# Mutating a nanobody against a bacterial transcriptional repressor

The target is a bacterial transcriptional repressor, or possibly one domain of it. The nanobody's site on it combines helices, loops and a stretch of strand.

Target sequence: MPMERAKQQLTVLRALGEAEGPLSARELWSRLGGTGIGLATVYRALRRGVEQGTLASVEMLGGGVRYEPKNRGHHHHFLCSICNHAFDLFGCVEGLESLVPDGFQMTEHEVVLIGTCDACASAA

Starting nanobody: EVQLVESGGGLVQAGGSLRLSCAASGSISSSNVMGWYRQAPGKQRVVVASINSDGYKYYSNSVKGRFTISRDNAKNTVYLQMNSLKPEDTAVYYCWLRDPYHNPYWGQGTQVTVSS

Predicted structure:
Amino acid sequence: MPMERAKQQLTVLRALGEAEGPLSARELWSRLGGTGIGLATVYRALRRGVEQGTLASVEMLGGGVRYEPKNRGHHHHFLCSICNHAFDLFGCVEGLESLVPDGFQMTEHEVVLIGTCDACASAA
Amino acid sequence: EVQLVESGGGLVQAGGSLRLSCAASGSISSSNVMGWYRQAPGKQRVVVASINSDGYKYYSNSVKGRFTISRDNAKNTVYLQMNSLKPEDTAVYYCWLRDPYHNPYWGQGTQVTVSS
């Protein structure tokens, strides 16, 4: 039981680490289709990862909760309107401080870009 | 490994309705996006509507309010109810599926012709 749970946890974490962006529980489960891991086990592994601080949950418009490894560094997200897949964006976002009214102090920011990914933009 | 078969196209007068169906077969992932693109004569293929396995729907602005996408996950089938059809909706409509690894699959296309 503990060894089987540990193997299942590592499989889930590895799949999240290999993804190009945060995954929903169902998306992750589909990627694990050949492993025999059930959806309930996926949810439990995700919950454990969040509780243990190895995973972060990400809530996006139109897509519900997604999960990604914690400590991927400073990054942002792109959400494709057509396929509803989320992608990691790395880089600096300039100019956000100029939007902050006088006397307000920005302590953190979150950027989600919404549009069409390359695969959905291509006609075939 | 995935095959898509469209049906329901045809000729209809402006203001009329059609219902397209597309059945997916083969190795279908439990999480996927299905939908429709269309290509009018001399134009690029463009998205019409899509729906993922959780029921999240997307519509292009040109069809919002007139078209309704739905799916039957047990049958791996997506439907497009097209109401209030206009001559500019005339196109070949292609069923489309995206698996969790972003692999696209396309149907053969079905012609929709809307006469004025």

Every structure and outcome here is a computer prediction of binding, with nothing measured. Residues are numbered sequentially along each chain, not by an antibody scheme. Each round mutates the best design so far, the parent, and its mutations carry forward only if the variant ranks better.

## Round 1: Ser50Val and Tyr56Asn

What do Ser50Val and Tyr56Asn do in CDR2? Predicted binding is weaker. In the parent, Ser50 hydrogen-bonds to the backbone of target Ile82, and Tyr56 rests against target Gly62 and Asn84. Valine lacks the hydroxyl and asparagine the ring, but the variant cannot be placed reliably, and either loss could be responsible.

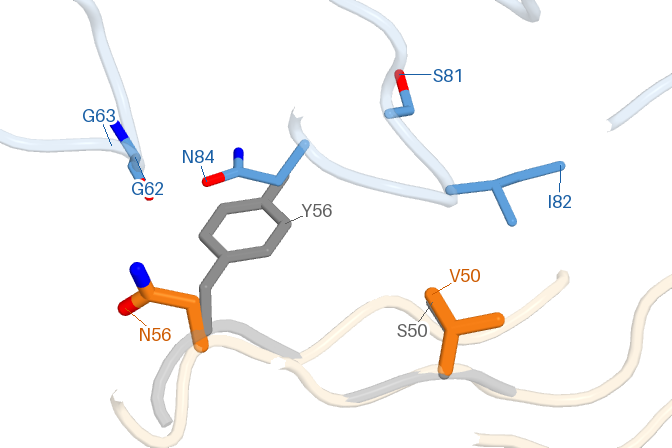
Ser50Val and Tyr56Asn laid onto the parent's pose, with old side chains gray, new ones orange and target residues, including Gly62, Ile82 and Asn84, blue. Throughout, dashed lines are the polar contacts of just the one model drawn; the description keeps to bonds found in a majority of the models.

## Round 2: Arg98Leu and His102Arg

How does CDR3 take Arg98Leu with His102Arg? The pair ranks far better and gives a new parent. Position 98 trades a hydrogen bond to the backbone of target Ala119 for nonpolar packing against target Cys83. Position 102 gives up its hydrogen bond to target His85, stays against Phe87, and gains salt bridges to Glu20 and Asp118.

Moving the positive charge within reach of these acids plausibly helps, even though binder Asn52 loses its bond to target Asn84. Neither mutation can take the credit alone here.

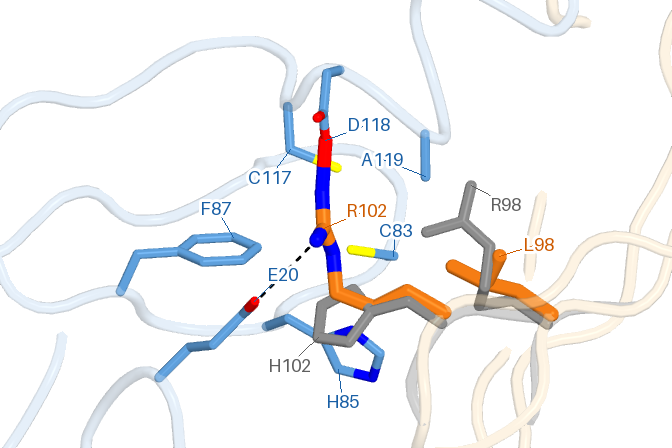
Arg98Leu and His102Arg with target Glu20, Cys83, Phe87 and Asp118.

## Round 3: Tyr56Ser

What follows from Tyr56Ser? Predicted affinity is lower. Tyrosine lies against target Gly62 and Asn84 and hydrogen-bonds to the Ser81 backbone, whereas serine only grazes Asn84 and seems too short to cover this surface. Binder Asp54 also loses its salt bridge to target Arg26.

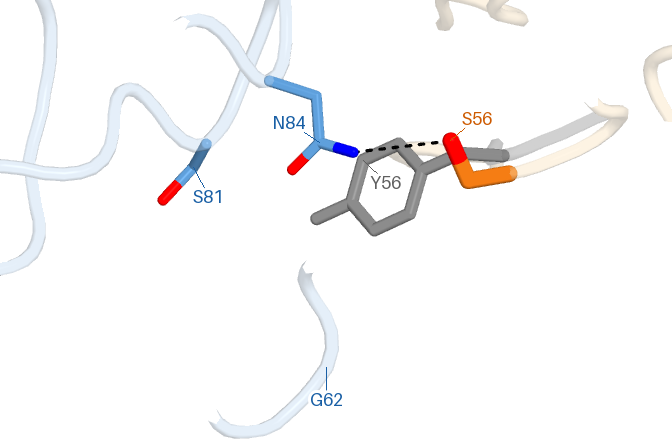
Tyr56Ser beside target Gly62, Ser81 and Asn84.

## Round 4: Val33Tyr

How does Val33Tyr fare in CDR1? It is predicted to be severely damaging. Valine sits against target Cys83, and with tyrosine no dependable binding arrangement emerges, suggesting too little room for the ring.

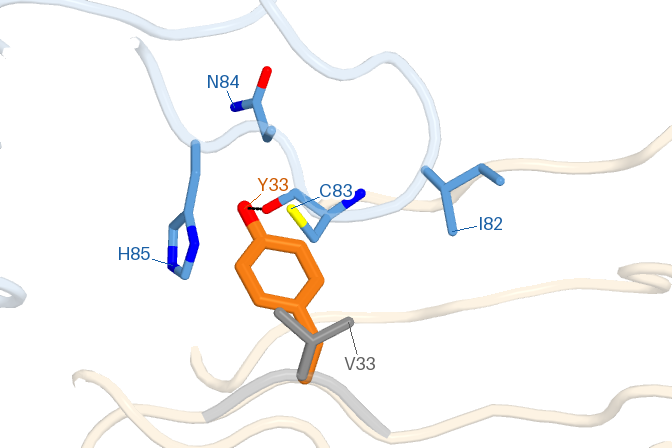
Val33Tyr with target Ile82, Cys83, Asn84 and His85.

## Round 5: Tyr56Leu

What is the effect of Tyr56Leu? It is predicted to be tolerated, ranking about level, so the parent stays. Leucine loses the bond to the backbone of target Ser81 and only brushes Gly62, Gly63 and Asn84. Set beside serine, this suggests that hydrophobic bulk matters more here than the hydrogen bond.

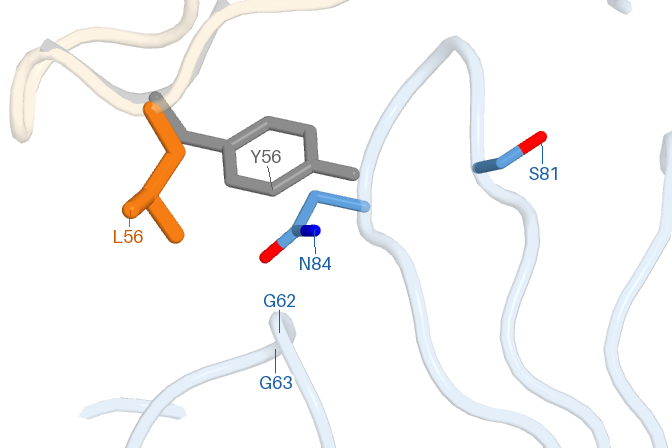
Tyr56Leu near target Gly62, Gly63, Ser81 and Asn84.

## Round 6: Leu98Gly and Tyr101Phe

What happens with Leu98Gly and Tyr101Phe? Predicted binding is much weaker, and the complex becomes uncertain. In the parent, Leu98 touches target Cys83 and Tyr101 lies against target Arg31. Glycine removes a whole side chain while phenylalanine keeps the ring, making position 98 the likelier cause, though it is not isolated.

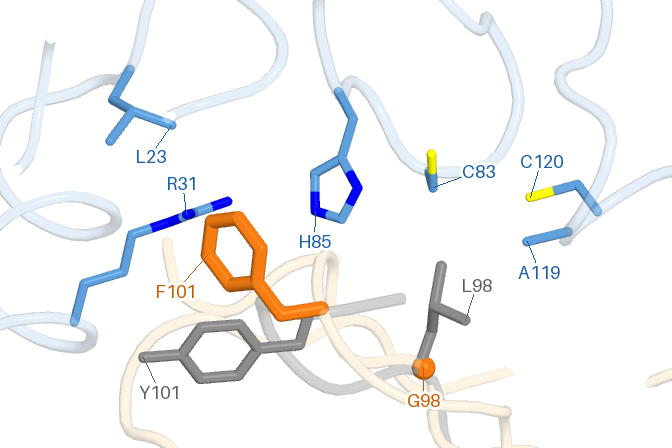
Leu98Gly and Tyr101Phe laid onto the parent's pose, near target Arg31, Cys83 and Ala119.

## Round 7: Lys57Leu and Arg102Gly

Where do Lys57Leu and Arg102Gly leave the design? It ranks far worse and has no trustworthy placement. Lys57 has no stable target contact in the parent, so suspicion falls on Arg102Gly, which removes the charge paired with target Glu20 and Asp118.

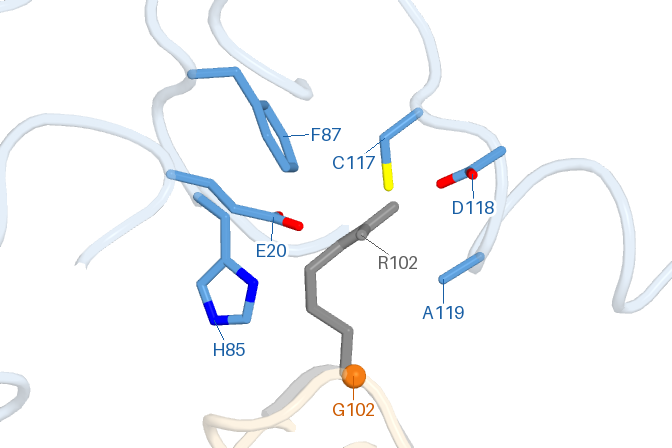
Arg102Gly laid onto the parent's pose, near target Glu20, Phe87 and Asp118.

## Round 8: Tyr58Leu

What does Tyr58Leu change? Predicted affinity drops. Both side chains lie against target Ser81 and Ile82, so the contacts do not explain the difference. A flat ring may simply fit this loop better than a branched chain.

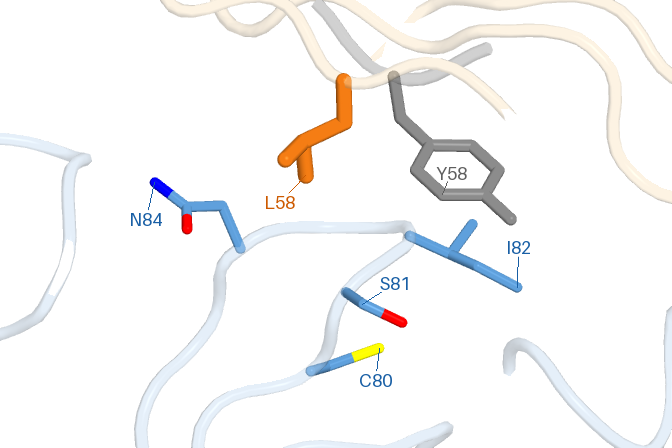
Tyr58Leu beside target Ser81 and Ile82.

## Round 9: Ser53Gly

How does CDR2 respond to Ser53Gly? The mutation is predicted to be advantageous and joins the parent. Either residue only skims target Arg26, so direct contact offers no explanation.

Elsewhere, binder Asp54 exchanges its salt bridge with target Arg26 for a hydrogen bond to target Ser24. Binder Tyr56 and Leu98 gain packing against target Ser81 and Ala119, respectively, while CDR1 loses some contact with target Trp29 and Ser30. A change in backbone freedom may let the loops settle differently.

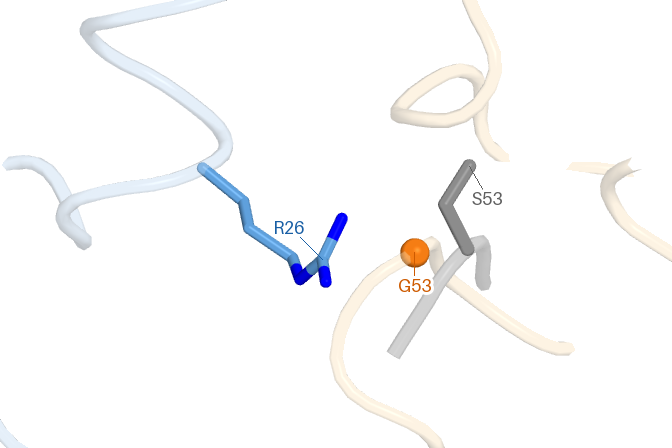
Ser53Gly beside target Arg26.

## Round 10: Leu98Tyr

What comes of Leu98Tyr? Predicted binding is far weaker, with no convincing model of the complex. Leucine fits against target Cys83 and Ala119, where a longer, rigid side chain with a polar tip probably crowds the interface.

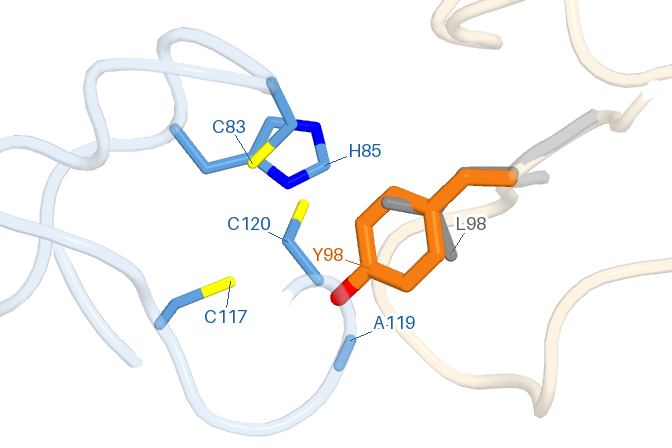
Leu98Tyr laid onto the parent's pose, near target Cys83, His85 and Ala119.

## Round 11: Arg102His

What if Arg102His restores the starting residue? The variant ranks worse. Histidine hydrogen-bonds to target His85 and Asp118 and keeps the packing against Phe87, but the salt bridges to Glu20 and Asp118 disappear. With Leu98 held constant, this shows that arginine contributes in its own right, probably through charge and reach.

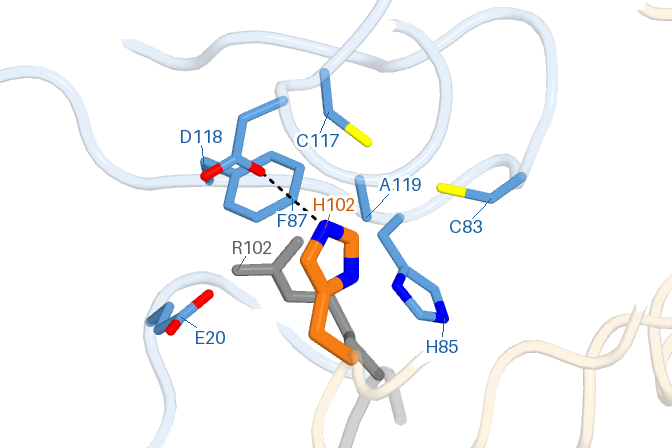
Arg102His among target Glu20, His85, Phe87 and Asp118.

## Round 12: Tyr56Arg and Tyr101Trp

How do Tyr56Arg and Tyr101Trp perform together? They lower predicted affinity. Arg56 bonds to the target backbone at Gly62 instead of Ser81 and retains packing only with Asn84. Trp101 still leans on target Arg31 but loses tyrosine's bond to its backbone. Either change could account for the decline.

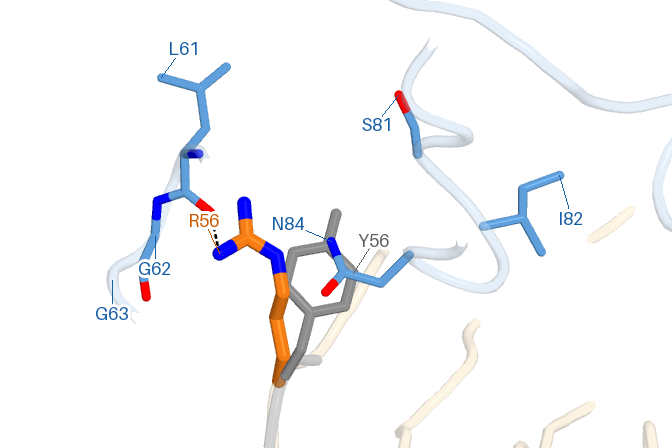
Tyr56Arg with target Gly62, Ser81 and Asn84.

## Round 13: Tyr56Leu and Arg102Lys

What results from pairing Tyr56Leu with Arg102Lys? The combination is predicted to be highly damaging, and its pose is unresolved. Leu56 is tolerated in an earlier parent, which points toward lysine. Although positive, it may be unable to span target Glu20 and Asp118 as arginine's broad guanidinium group does.

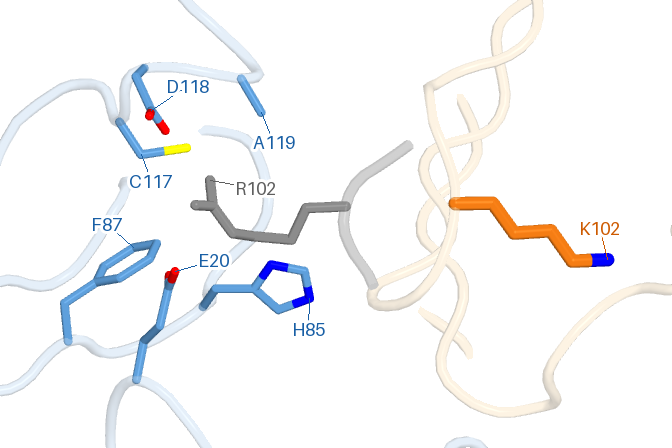
Arg102Lys laid onto the parent's pose, near target Glu20, Phe87 and Asp118.

## Round 14: Gly53Leu and Tyr56Trp

What do Gly53Leu and Tyr56Trp bring? Predicted binding is about unchanged, and neither is kept. Leu53 makes fuller contact with target Arg26, while binder Ser31 loses its packing there. Trp56 covers target Gly62 and Asn84 but lets go of Ser81. Gains and losses may cancel.

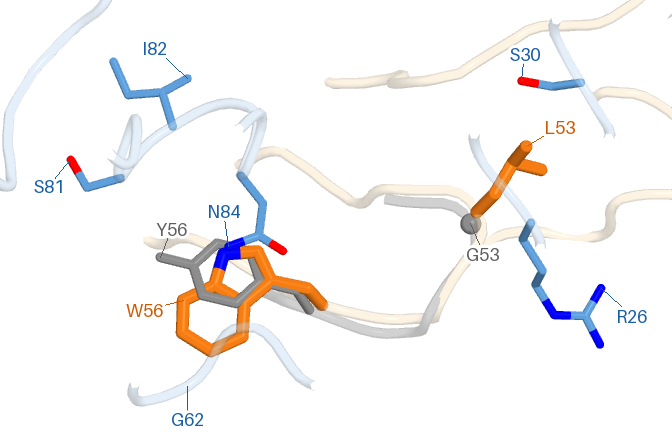
Gly53Leu and Tyr56Trp with target Arg26, Gly62 and Asn84.

## Round 15: Val33Lys and Tyr101Asp

How does the design fare with Val33Lys and Tyr101Asp? Predicted affinity is much lower, and no reliable pose remains. Lysine puts a charge where valine meets target Cys83, and aspartate removes the ring lying along target Arg31. Both are plausible causes, and any attraction between aspartate and that arginine does not rescue the pair.

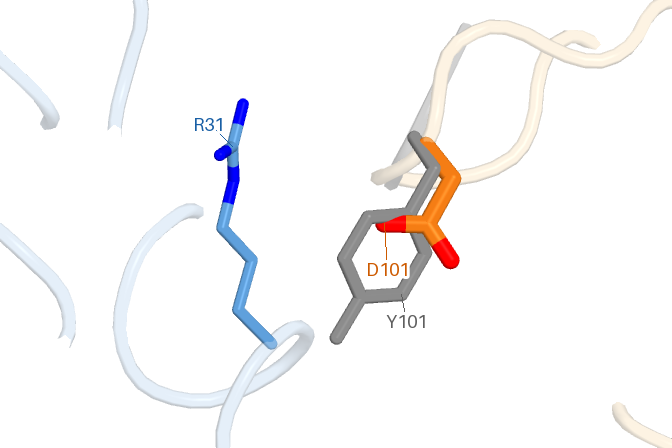
Tyr101Asp laid onto the parent's pose, beside target Arg31.

## Round 16: Arg102Gly

What does Arg102Gly do alone? It ranks far worse, leaving the nanobody's placement in doubt. Glycine can neither pair with target Glu20 and Asp118 nor replace arginine's packing against His85, Phe87 and Ala119. This loss could by itself explain round 7.

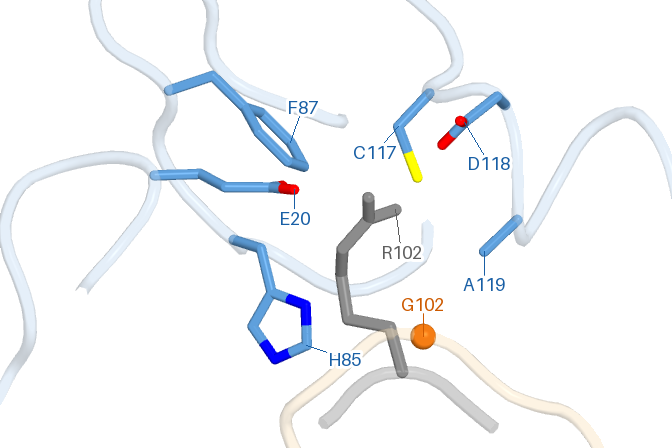
Arg102Gly laid onto the parent's pose, among target Glu20, His85, Phe87 and Asp118.

## Round 17: Ser29Gly and Tyr56Asp

What is the result of Ser29Gly with Tyr56Asp? Predicted binding weakens. Binder position 29 loses its hydrogen bond to target Ser30. Asp56 bonds to target Asn84 but gives up Gly62 and Ser81. This fits a preference for hydrophobic bulk at 56, although the two effects cannot be separated.

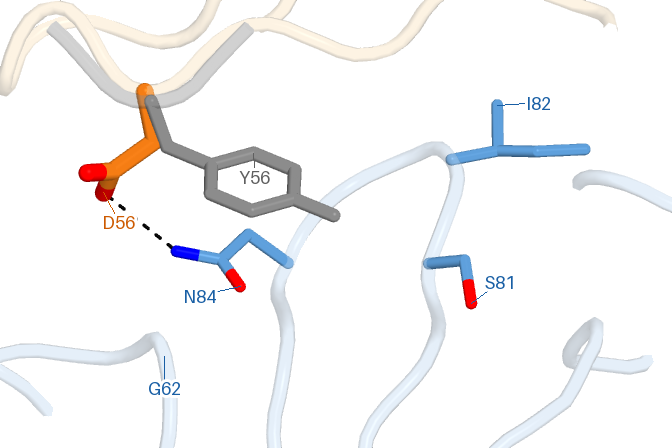
Tyr56Asp near target Gly62, Ser81 and Asn84.

## Round 18: Ser30Ala

How does the binder's Ser30Ala compare? It ranks about the same and is not carried forward. Serine lightly touches target Arg26 and Trp29, while alanine settles against Trp29, so the hydroxyl appears dispensable.

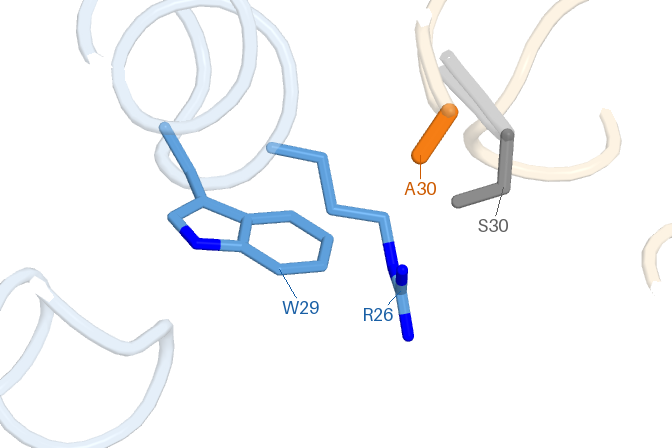
Ser30Ala beside target Arg26 and Trp29.

## Round 19: Ser30Leu and Val33His

What do Ser30Leu and Val33His do to CDR1? Together they are predicted to be damaging. Leu30 meets target Trp29 and His33 keeps valine's contact with target Cys83, but binder Ser31 loses its packing against target Arg26. A larger, more polar residue at 33 may again fit poorly, though Leu30 could share the blame.

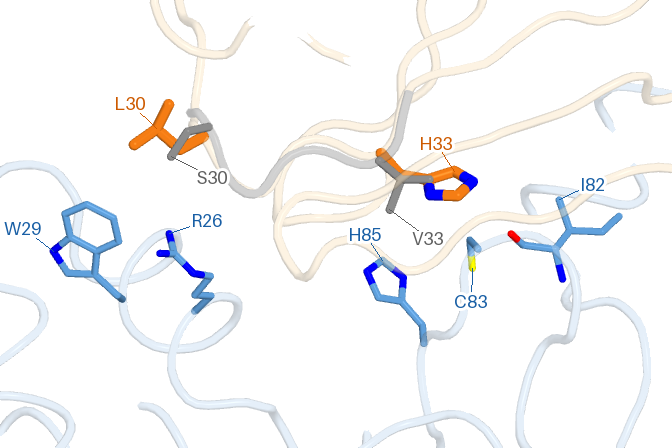
Ser30Leu and Val33His with target Arg26, Trp29 and Cys83.

## The design with Ser53Gly, Arg98Leu and His102Arg

The best design comes from round 9. It ranks far better than the start, and its interface is predicted with moderate confidence.

Final sequence: EVQLVESGGGLVQAGGSLRLSCAASGSISSSNVMGWYRQAPGKQRVVVASINGDGYKYYSNSVKGRFTISRDNAKNTVYLQMNSLKPEDTAVYYCWLLDPYRNPYWGQGTQVTVSS

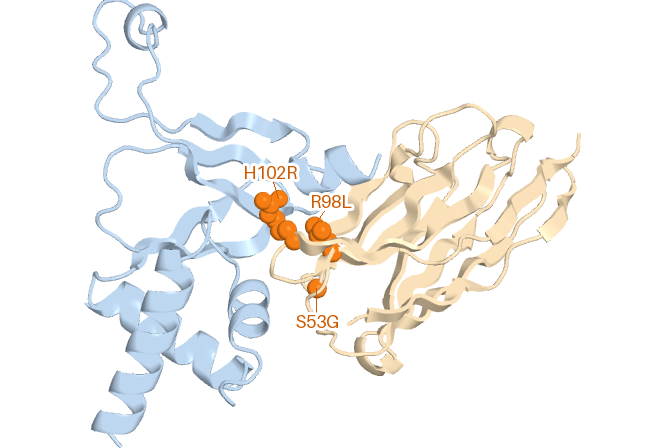
The whole final complex, with the target pale blue, the binder pale orange, and Ser53Gly, Arg98Leu and His102Arg as orange spheres.

## What this target wants from a binder

The predictions favor arginine at binder position 102, bridging target Glu20 and Asp118, and modestly sized aliphatic residues, Val33 and Leu98, against target Cys83. In CDR2 they favor tyrosine over leucine at 58 and a sizeable hydrophobic or aromatic residue at 56. Glycine outranks serine at 53, although leucine there is tolerated alongside Trp56.

Binder Ser50 and Tyr101 hydrogen-bond to the target backbone at Ile82 and Arg31 and look worth keeping, but they change only in pairs. Binder Tyr37, Val47, Trp96 and Trp106 add contacts around target Ile82, Cys120 and Ala123 and remain untested.

The predictions argue against tyrosine at 33 or 98, serine at 56, and glycine or histidine at 102. Less directly, paired mutations warn against lysine at 102, glycine at 98, and charged or strongly polar side chains at 33 and 56.